Side-chain swaps in a nanobody against monothiol glutaredoxin-S5

Our target is monothiol glutaredoxin-S5 from Pentapetalae, with this sequence: MENLQKMISEKSVVIFSKNSCCMSHTIKTLFLDFGVNPTIYELDEINIGREIEQALAQLGCSPTVPVVFIGGQLVGGANQVMSLHLNRSLVPMLKRAGALWL

Our starting nanobody, numbered sequentially along the chain, is this: QVQLVESGGGSVQPGESLRLSCQASGRSISLLTTAWYRQAPGKQRELVARIFDFGYIIYGDSAWGRFTISRDNTRNTVYLQMTSLNVEDTAVYYCNGNGWDEYDPDYVLFYWGRGTQVTVSS

Predicted starting complex, target first:
Amino acid sequence: MENLQKMISEKSVVIFSKNSCCMSHTIKTLFLDFGVNPTIYELDEINIGREIEQALAQLGCSPTVPVVFIGGQLVGGANQVMSLHLNRSLVPMLKRAGALWL
Amino acid sequence: QVQLVESGGGSVQPGESLRLSCQASGRSISLLTTAWYRQAPGKQRELVARIFDFGYIIYGDSAWGRFTISRDNTRNTVYLQMTSLNVEDTAVYYCNGNGWDEYDPDYVLFYWGRGTQVTVSS
Repeated sequence: MENLQKMISEKSVVIFSKNSCCMSHTIKTLFLDFGVNPTIYELDEINIGREIEQALAQLGCSPTVPVVFIGGQLVGGANQVMSLHLNRSLVPMLKRAGALWL
Repeated sequence: QVQLVESGGGSVQPGESLRLSCQASGRSISLLTTAWYRQAPGKQRELVARIFDFGYIIYGDSAWGRFTISRDNTRNTVYLQMTSLNVEDTAVYYCNGNGWDEYDPDYVLFYWGRGTQVTVSS
């Protein structure tokens, strides 16, 4: 839990993903189209990946990736990001988090 | 210190309704993203509903169409209105808070209540 809290506190947009997950690529592309460069952790490539998965499970997110945090707040997976976008809440959330540099 | 205290759980029959309450202390609920989670015995904890600090609401798959999250900033309380309950809704329901630390605004914290039991049986 402490490593998860540190990782989501240090960056404005954090995506937890696995290299095998194609939906993470779609969400990354969405952020890049807005001019946002998300910080992506590939849980299958990092030493603490299992620890982070256990922490995410306590937040109801395991085993499904991607898991997205914006401004330190849990959004959820791809569906929840798209819901924020369709509701026109995603861009304001990104601006409040300082992720939009314009 | 921030505390979340759930109430309103109990035993009901299928088809009945319950309203869960989560009262926060130590911080205004309007500064937190708050959520209801549930965990049945032997199952993983799952999201029921989330209300962001700015008011947008996301529902988990199990809550679709039957449950409503709301909050009352004057009472510092988040609610879960549950209708059309069935046996599969039997679980411990947890209140969760997610927000920046009041004393270190560069650090994010999660807060959990102890949970309230909901039992649906005929």

Every structure here, and every gain, loss or lack of change, is estimated by computation rather than measured.

We begin with F52W, in the binder's CDR2, and it is predicted to be strongly deleterious. In the parent, meaning the best design so far, Phe52 rests against the target's Val75 and Met93. With tryptophan there, the nanobody cannot be placed reliably on the target. The larger ring may not fit this hydrophobic patch, and we keep the phenylalanine.

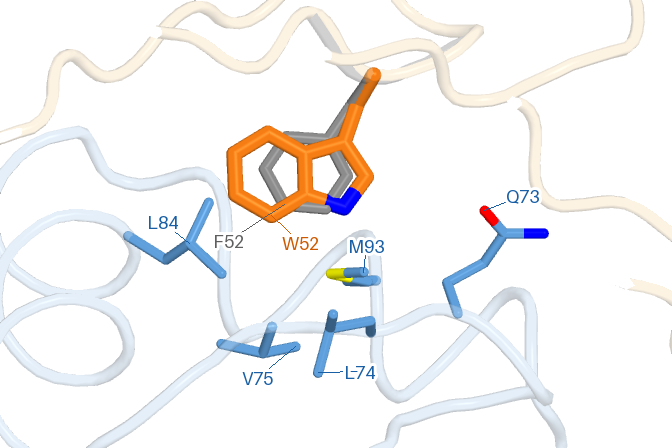
F52W is shown with the old side chain in gray, the new one in orange and target residues in blue, including Val75, Leu84 and Met93. Each close-up shows one of several predicted models, with close polar atoms joined by dashes; the text counts only contacts that most of the models share.

Round two is R50I, also in CDR2, and it comes out far behind in the prediction. The binder's Arg50 lies against the target's Leu74 and hydrogen-bonds to the backbone of its Val75. The variant has no dependable binding arrangement. Isoleucine is shorter and its side chain cannot donate a hydrogen bond, so arginine's reach and polar tip probably matter.

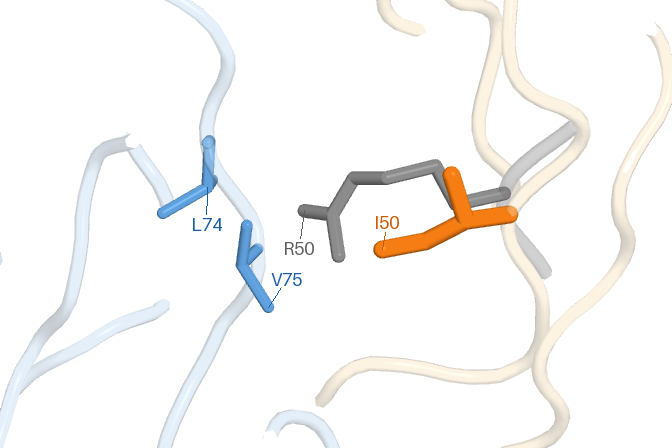
R50I is shown beside the target's Leu74 and Val75.

Moving to CDR3, we try F110W, which is predicted to be highly deleterious. The binder's Phe110 nestles among Met1, Gln5, Ile8 and Leu59 of the target, a largely hydrophobic group. The tryptophan version gives no convincing complex, perhaps because that space is too tight for a double ring.

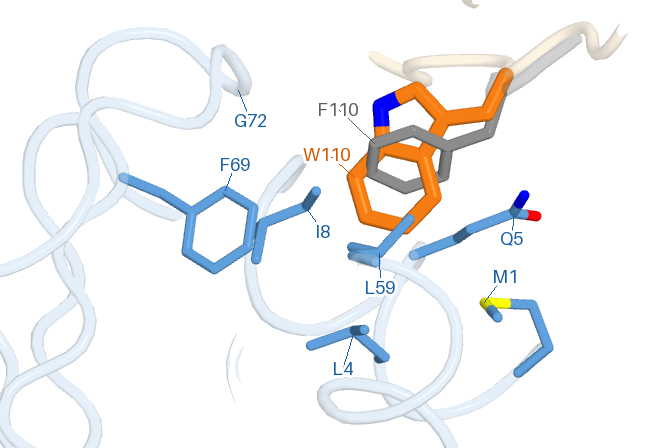
F110W appears among target residues including Met1, Gln5, Ile8, Leu59 and Phe69.

Round four makes F110Y at the same position, and the prediction puts it far behind the parent. Tyrosine adds only a hydroxyl, yet the phenylalanine's packing gives way to an uncertain placement of the whole nanobody. A plausible reading is that the hydroxyl crowds the site or is costly to bury there.

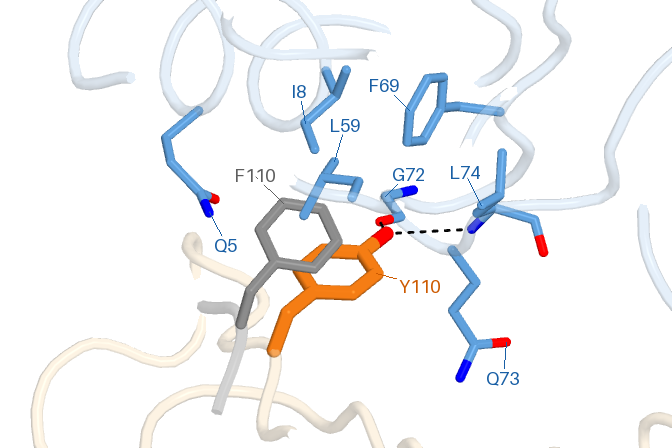
F110Y is drawn with target residues including Gln5, Ile8, Leu59, Phe69 and Leu74.

Next comes I58D, in CDR2, a swap predicted to be beneficial. The binder's Ile58 leans on the target's Gln80, whereas aspartate only grazes it. Nearby, the binder's Arg50 exchanges its packing against the target's Leu74 for a hydrogen bond to that residue's backbone. Aspartate may suit this polar edge and help orient the arginine, though that is an inference. The design with I58D becomes the parent.

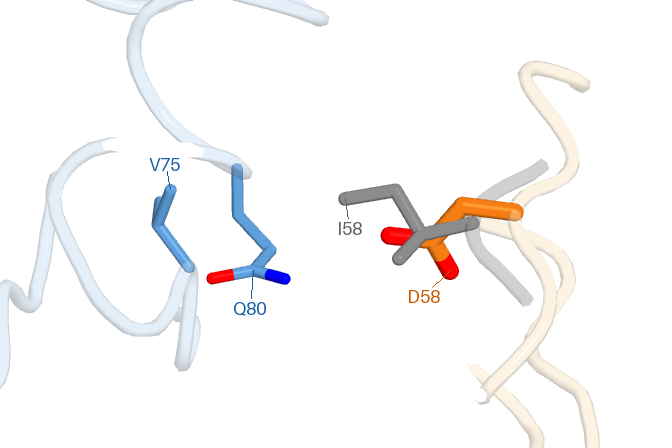
I58D is shown with Val75 and Gln80 of the target.

In round six, the CDR3 swap N98S falls far behind in the prediction. The binder's Asn98 hydrogen-bonds to the target backbone at Gly72 and Leu74 while touching Gln73. Serine bonds to Gln73 instead. The loop's other contacts also shift: the binder's Trp100 and Val108 stop packing against the target's Ser9, its Tyr107 takes up that contact, and Trp100 meets the target's Arg96. Serine seems too short to bridge the backbone as an amide does.

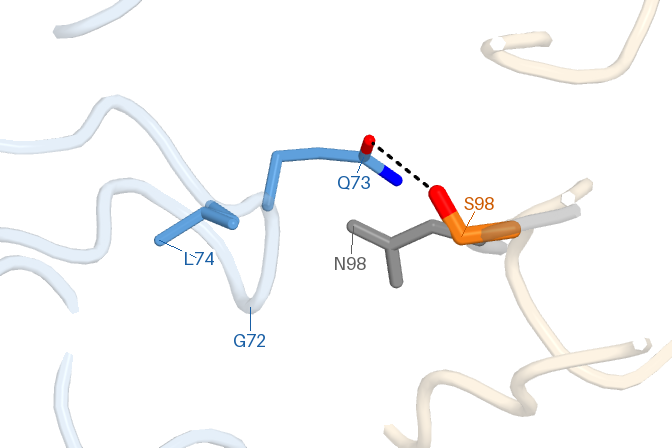
N98S is seen next to the target's Gly72, Gln73 and Leu74.

Round seven reverses a charge in CDR2 with D53K, and the predicted effect is strongly deleterious. In the parent, Asp53 forms a salt bridge with the target's Arg96. With lysine, no trustworthy complex emerges, as we might expect when one positive charge faces another.

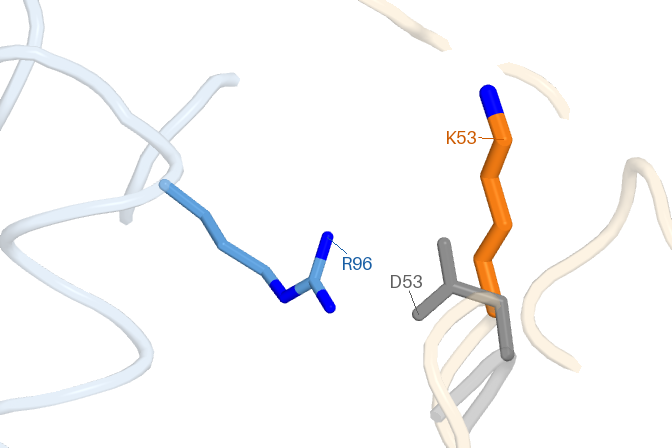
D53K is shown with the target's Arg96.

Back in CDR3, V108L comes out a long way behind in the prediction. The binder's Val108 fits against the target's Ile8, Ser9 and Gly72, and its backbone hydrogen-bonds to that serine. The leucine variant has no well-defined position on the target. Its extra length may hold the loop too far out for the backbone bond to form.

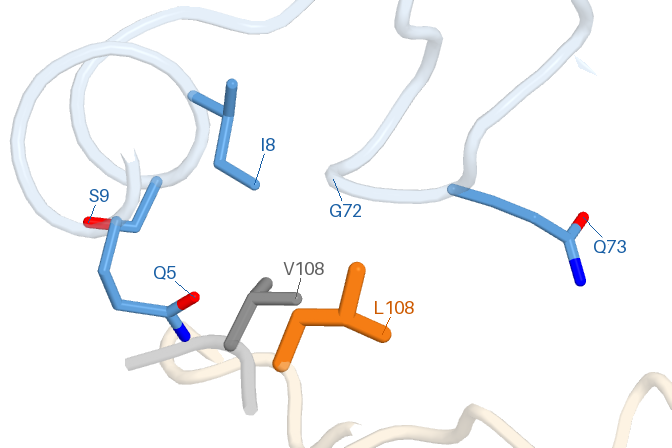
V108L appears with the target's Gln5, Ile8, Ser9, Gly72 and Gln73.

Round nine, D53E, is predicted to be deleterious. Glutamate preserves the salt bridge to the target's Arg96, but the binder's Arg50 loses its hydrogen bond to the target backbone at Leu74. Keeping the charge probably explains why this costs less than lysine, while the longer side chain may disturb the seating of CDR2.

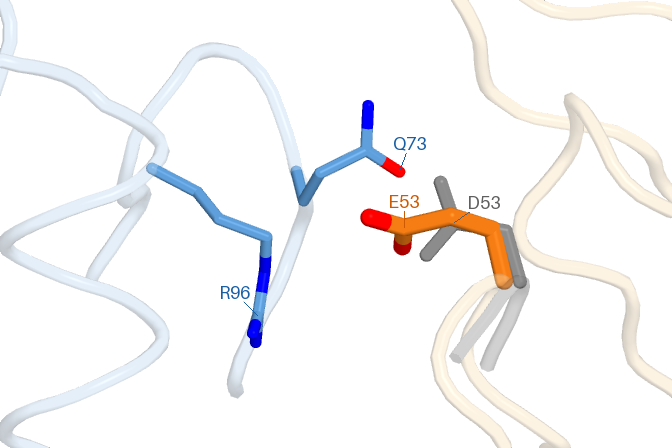
D53E is drawn beside Gln73 and Arg96 of the target.

Now we turn to CDR1 with T33V, which lands far behind the parent in the prediction. The binder's Thr33 hydrogen-bonds to the target's Gln73, and valine merely rests against it. The binder's Asn98 also loses its packing on that glutamine, while its Trp112 gains a contact with the target's Leu59. Because valine and threonine are so alike in shape, the missing hydroxyl is the likely cause.

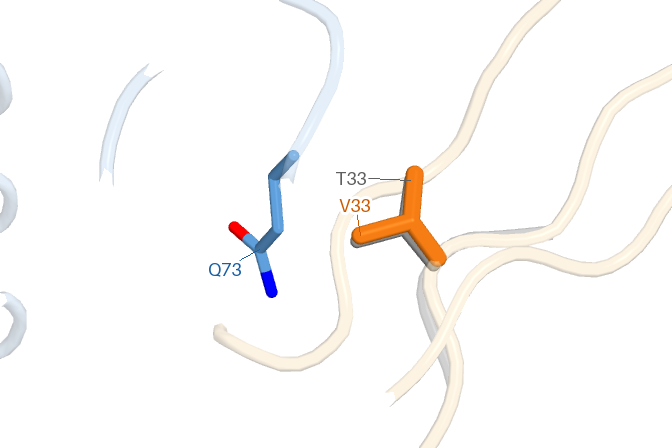
T33V is shown next to the target's Gln73.

Round eleven tries F52R, and it is predicted to be very deleterious. In the current parent, Phe52 only brushes the target's Leu74, Leu84 and Met93. Arginine hydrogen-bonds to the target backbone at Leu74 and Val75 and presses against Val75 and Leu84, but the binder's Arg50 loses its own bond to Leu74. The arginines may be competing for one site, with a charge now beside a hydrophobic patch. Extra contacts need not mean a better design.

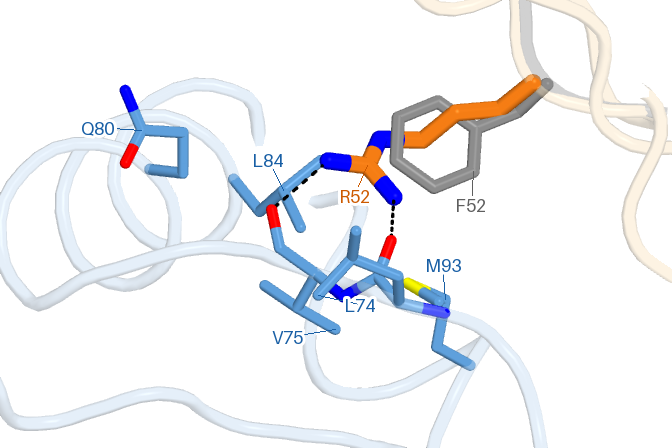
F52R is seen among the target's Leu74, Val75, Gln80, Leu84 and Met93.

With F110S, in round twelve, the design drops far behind in the prediction. The ring that meets the target's Met1, Gln5, Ile8 and Leu59 is gone, and no reliable binding mode remains. Serine presumably leaves that space empty. Taken with tryptophan and tyrosine, this suggests a site closely matched to phenylalanine in size and nonpolar character.

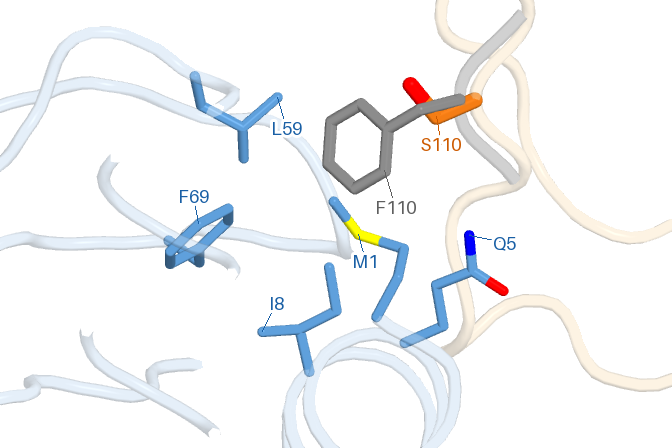
F110S is laid onto the earlier design's pose, with the target's Met1, Gln5, Ile8, Leu59 and Phe69.

The next swap, D53L, is predicted to be severely deleterious. Leucine cannot make aspartate's salt bridge to the target's Arg96, and the nanobody's placement becomes uncertain. So simply removing the negative charge, without reversing it, appears enough to do serious harm.

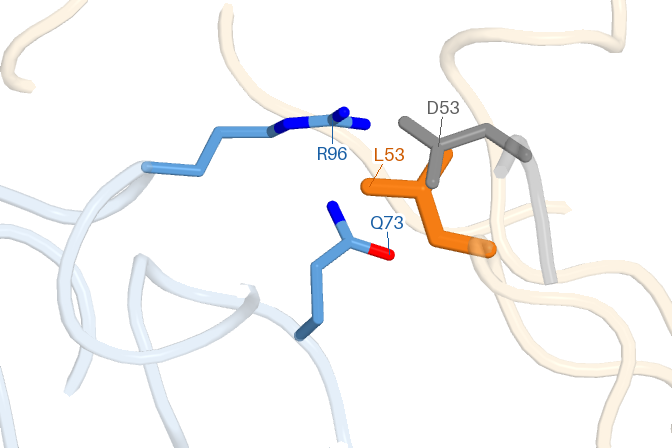
D53L is shown with the target's Gln73 and Arg96.

In round fourteen we make T33D, and it comes out behind in the prediction. Aspartate keeps a hydrogen bond to the target's Gln73 and also packs against it. The binder's Tyr37, Arg50 and Asp53 gain contacts with the target's Gly60, Leu74 and Gln73, respectively. However, the binder's Asn98 loses its bonds to the target backbone at Gly72 and Leu74, along with its packing on Gln73. That loss seems to outweigh the gains, although the retained bond at position 33 may be why aspartate costs less than valine.

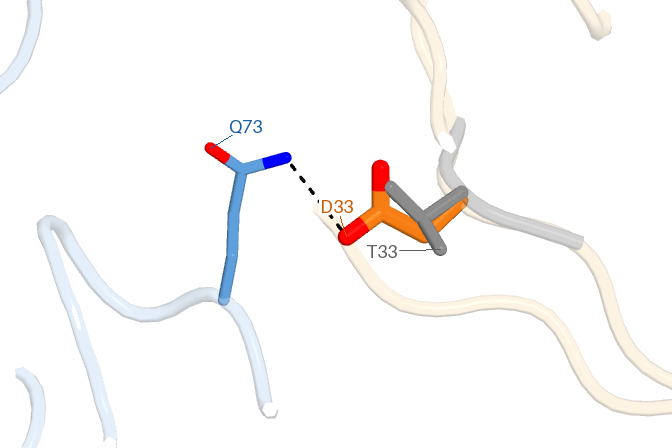
T33D is drawn with Gln73 of the target.

Round fifteen brings Y56N, in CDR2, and the prediction is strongly deleterious. The parent's Tyr56 lies across Leu84 and Asn87 on a target helix. The asparagine variant finds no convincing fit, probably because a small polar side chain cannot cover the same surface.

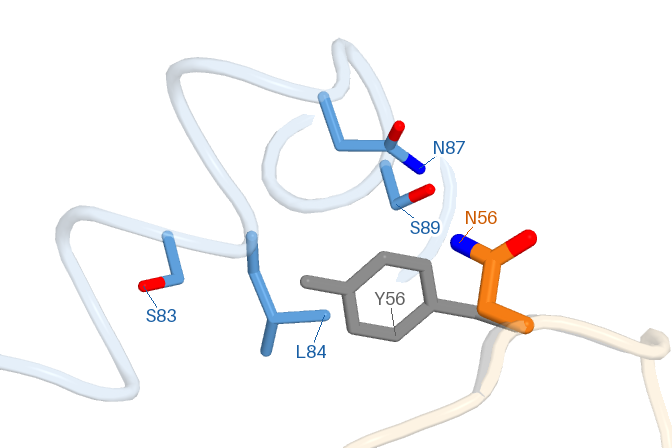
Y56N is overlaid on the earlier design's pose, beside the target's Ser83, Leu84, Asn87 and Ser89.

Then we try L109Q, in CDR3, which comes out ahead in the prediction. Leucine and glutamine alike only skim the target's Gln5, so the direct contact explains little. The neighbours do change: the backbone of the binder's Val108 gains a hydrogen bond to Gln5, and its Phe110 reaches the target's Phe69. A polar residue here may let the loop settle more favorably. L109Q joins I58D in the parent.

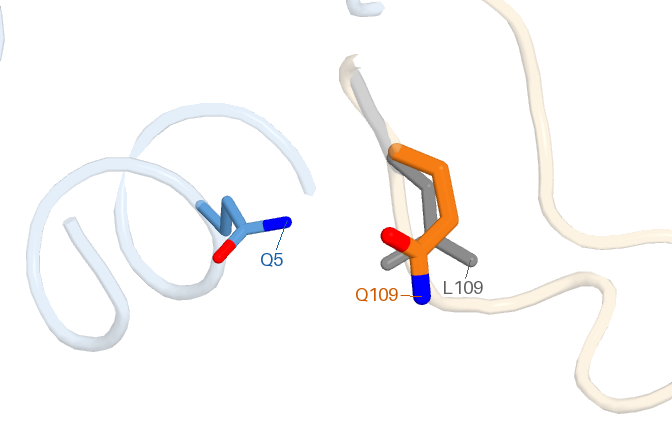
L109Q appears beside the target's Gln5.

Round seventeen is N98Q, and it is predicted to be deleterious. Glutamine reproduces asparagine's bonds to the target backbone at Gly72 and Leu74, and its contact with Gln73. Elsewhere, the binder's Phe52 comes away from the target's Met93, and its Phe110 from Phe69. The retained amide likely makes this milder than serine, but accommodating the added length may loosen the surrounding fit.

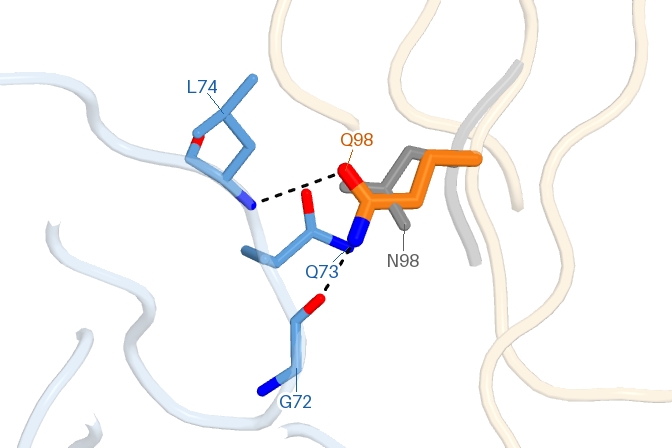
N98Q is shown with Gly72, Gln73 and Leu74 of the target.

In round eighteen, V108A is predicted to be beneficial. Alanine keeps the backbone hydrogen bonds to the target's Gln5 and Ser9 and still sits against Ile8 and Gly72, though it no longer packs against Ser9. The binder's Phe52 gains contact with the target's Leu84, while its Trp100 loses a bond to the target backbone at Gly71 and its Phe110 leaves Phe69. These mixed changes do not clearly explain the gain, but alongside the leucine result they suggest that a close approach favors a small side chain. We keep the swap.

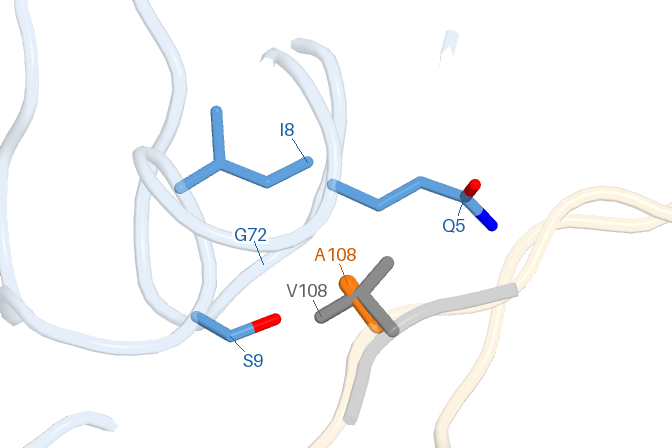
V108A is seen with the target's Gln5, Ile8, Ser9 and Gly72.

The best design overall carries I58D, V108A and L109Q, and it comes out far ahead of the start in the prediction. Its interface is modelled with confidence, and its Gln109 now hydrogen-bonds to the target's Gln5.

Here is its sequence: QVQLVESGGGSVQPGESLRLSCQASGRSISLLTTAWYRQAPGKQRELVARIFDFGYIDYGDSAWGRFTISRDNTRNTVYLQMTSLNVEDTAVYYCNGNGWDEYDPDYAQFYWGRGTQVTVSS

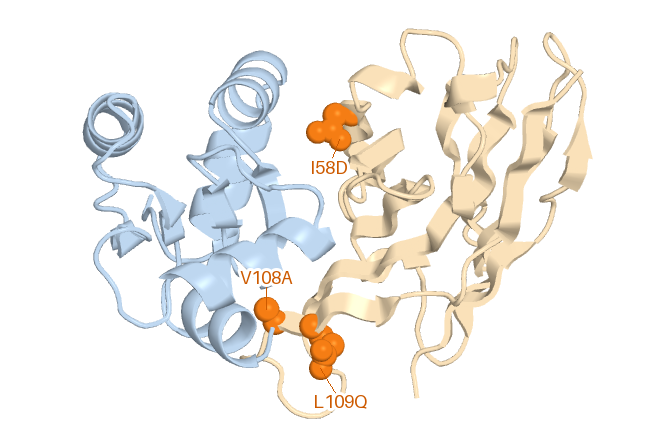
The whole final complex is shown with the target in pale blue, the binder in pale orange and the side chains that differ from the start as orange spheres.

So what does this target want from a binder? The predictions favor precise polar contacts along the target's stretch from Gly72 to Val75. On the binder, that means Thr33 offering a hydroxyl to Gln73, with Asn98 and Arg50 bonding to the target backbone. They also favor a negative charge at binder position 53, facing the target's Arg96, with aspartate preferred over glutamate.

Around those contacts, they favor the binder's existing aromatic rings: Phe110 among the target's Met1, Gln5, Ile8 and Leu59, Phe52 near its Leu84, and Tyr56 across its Leu84 and Asn87. The binder's Tyr37, Phe54, Trp100 and Tyr107 also touch the target, but no swap tests them.

The predicted gains come from a small side chain at binder position 108 and from polar ones at the lightly engaged positions, aspartate at 58 and glutamine at 109. What the predictions advise against is enlarging closely fitted side chains, removing the rings or the acidic charge, and giving up hydrogen bonds to the target backbone in exchange for contacts elsewhere.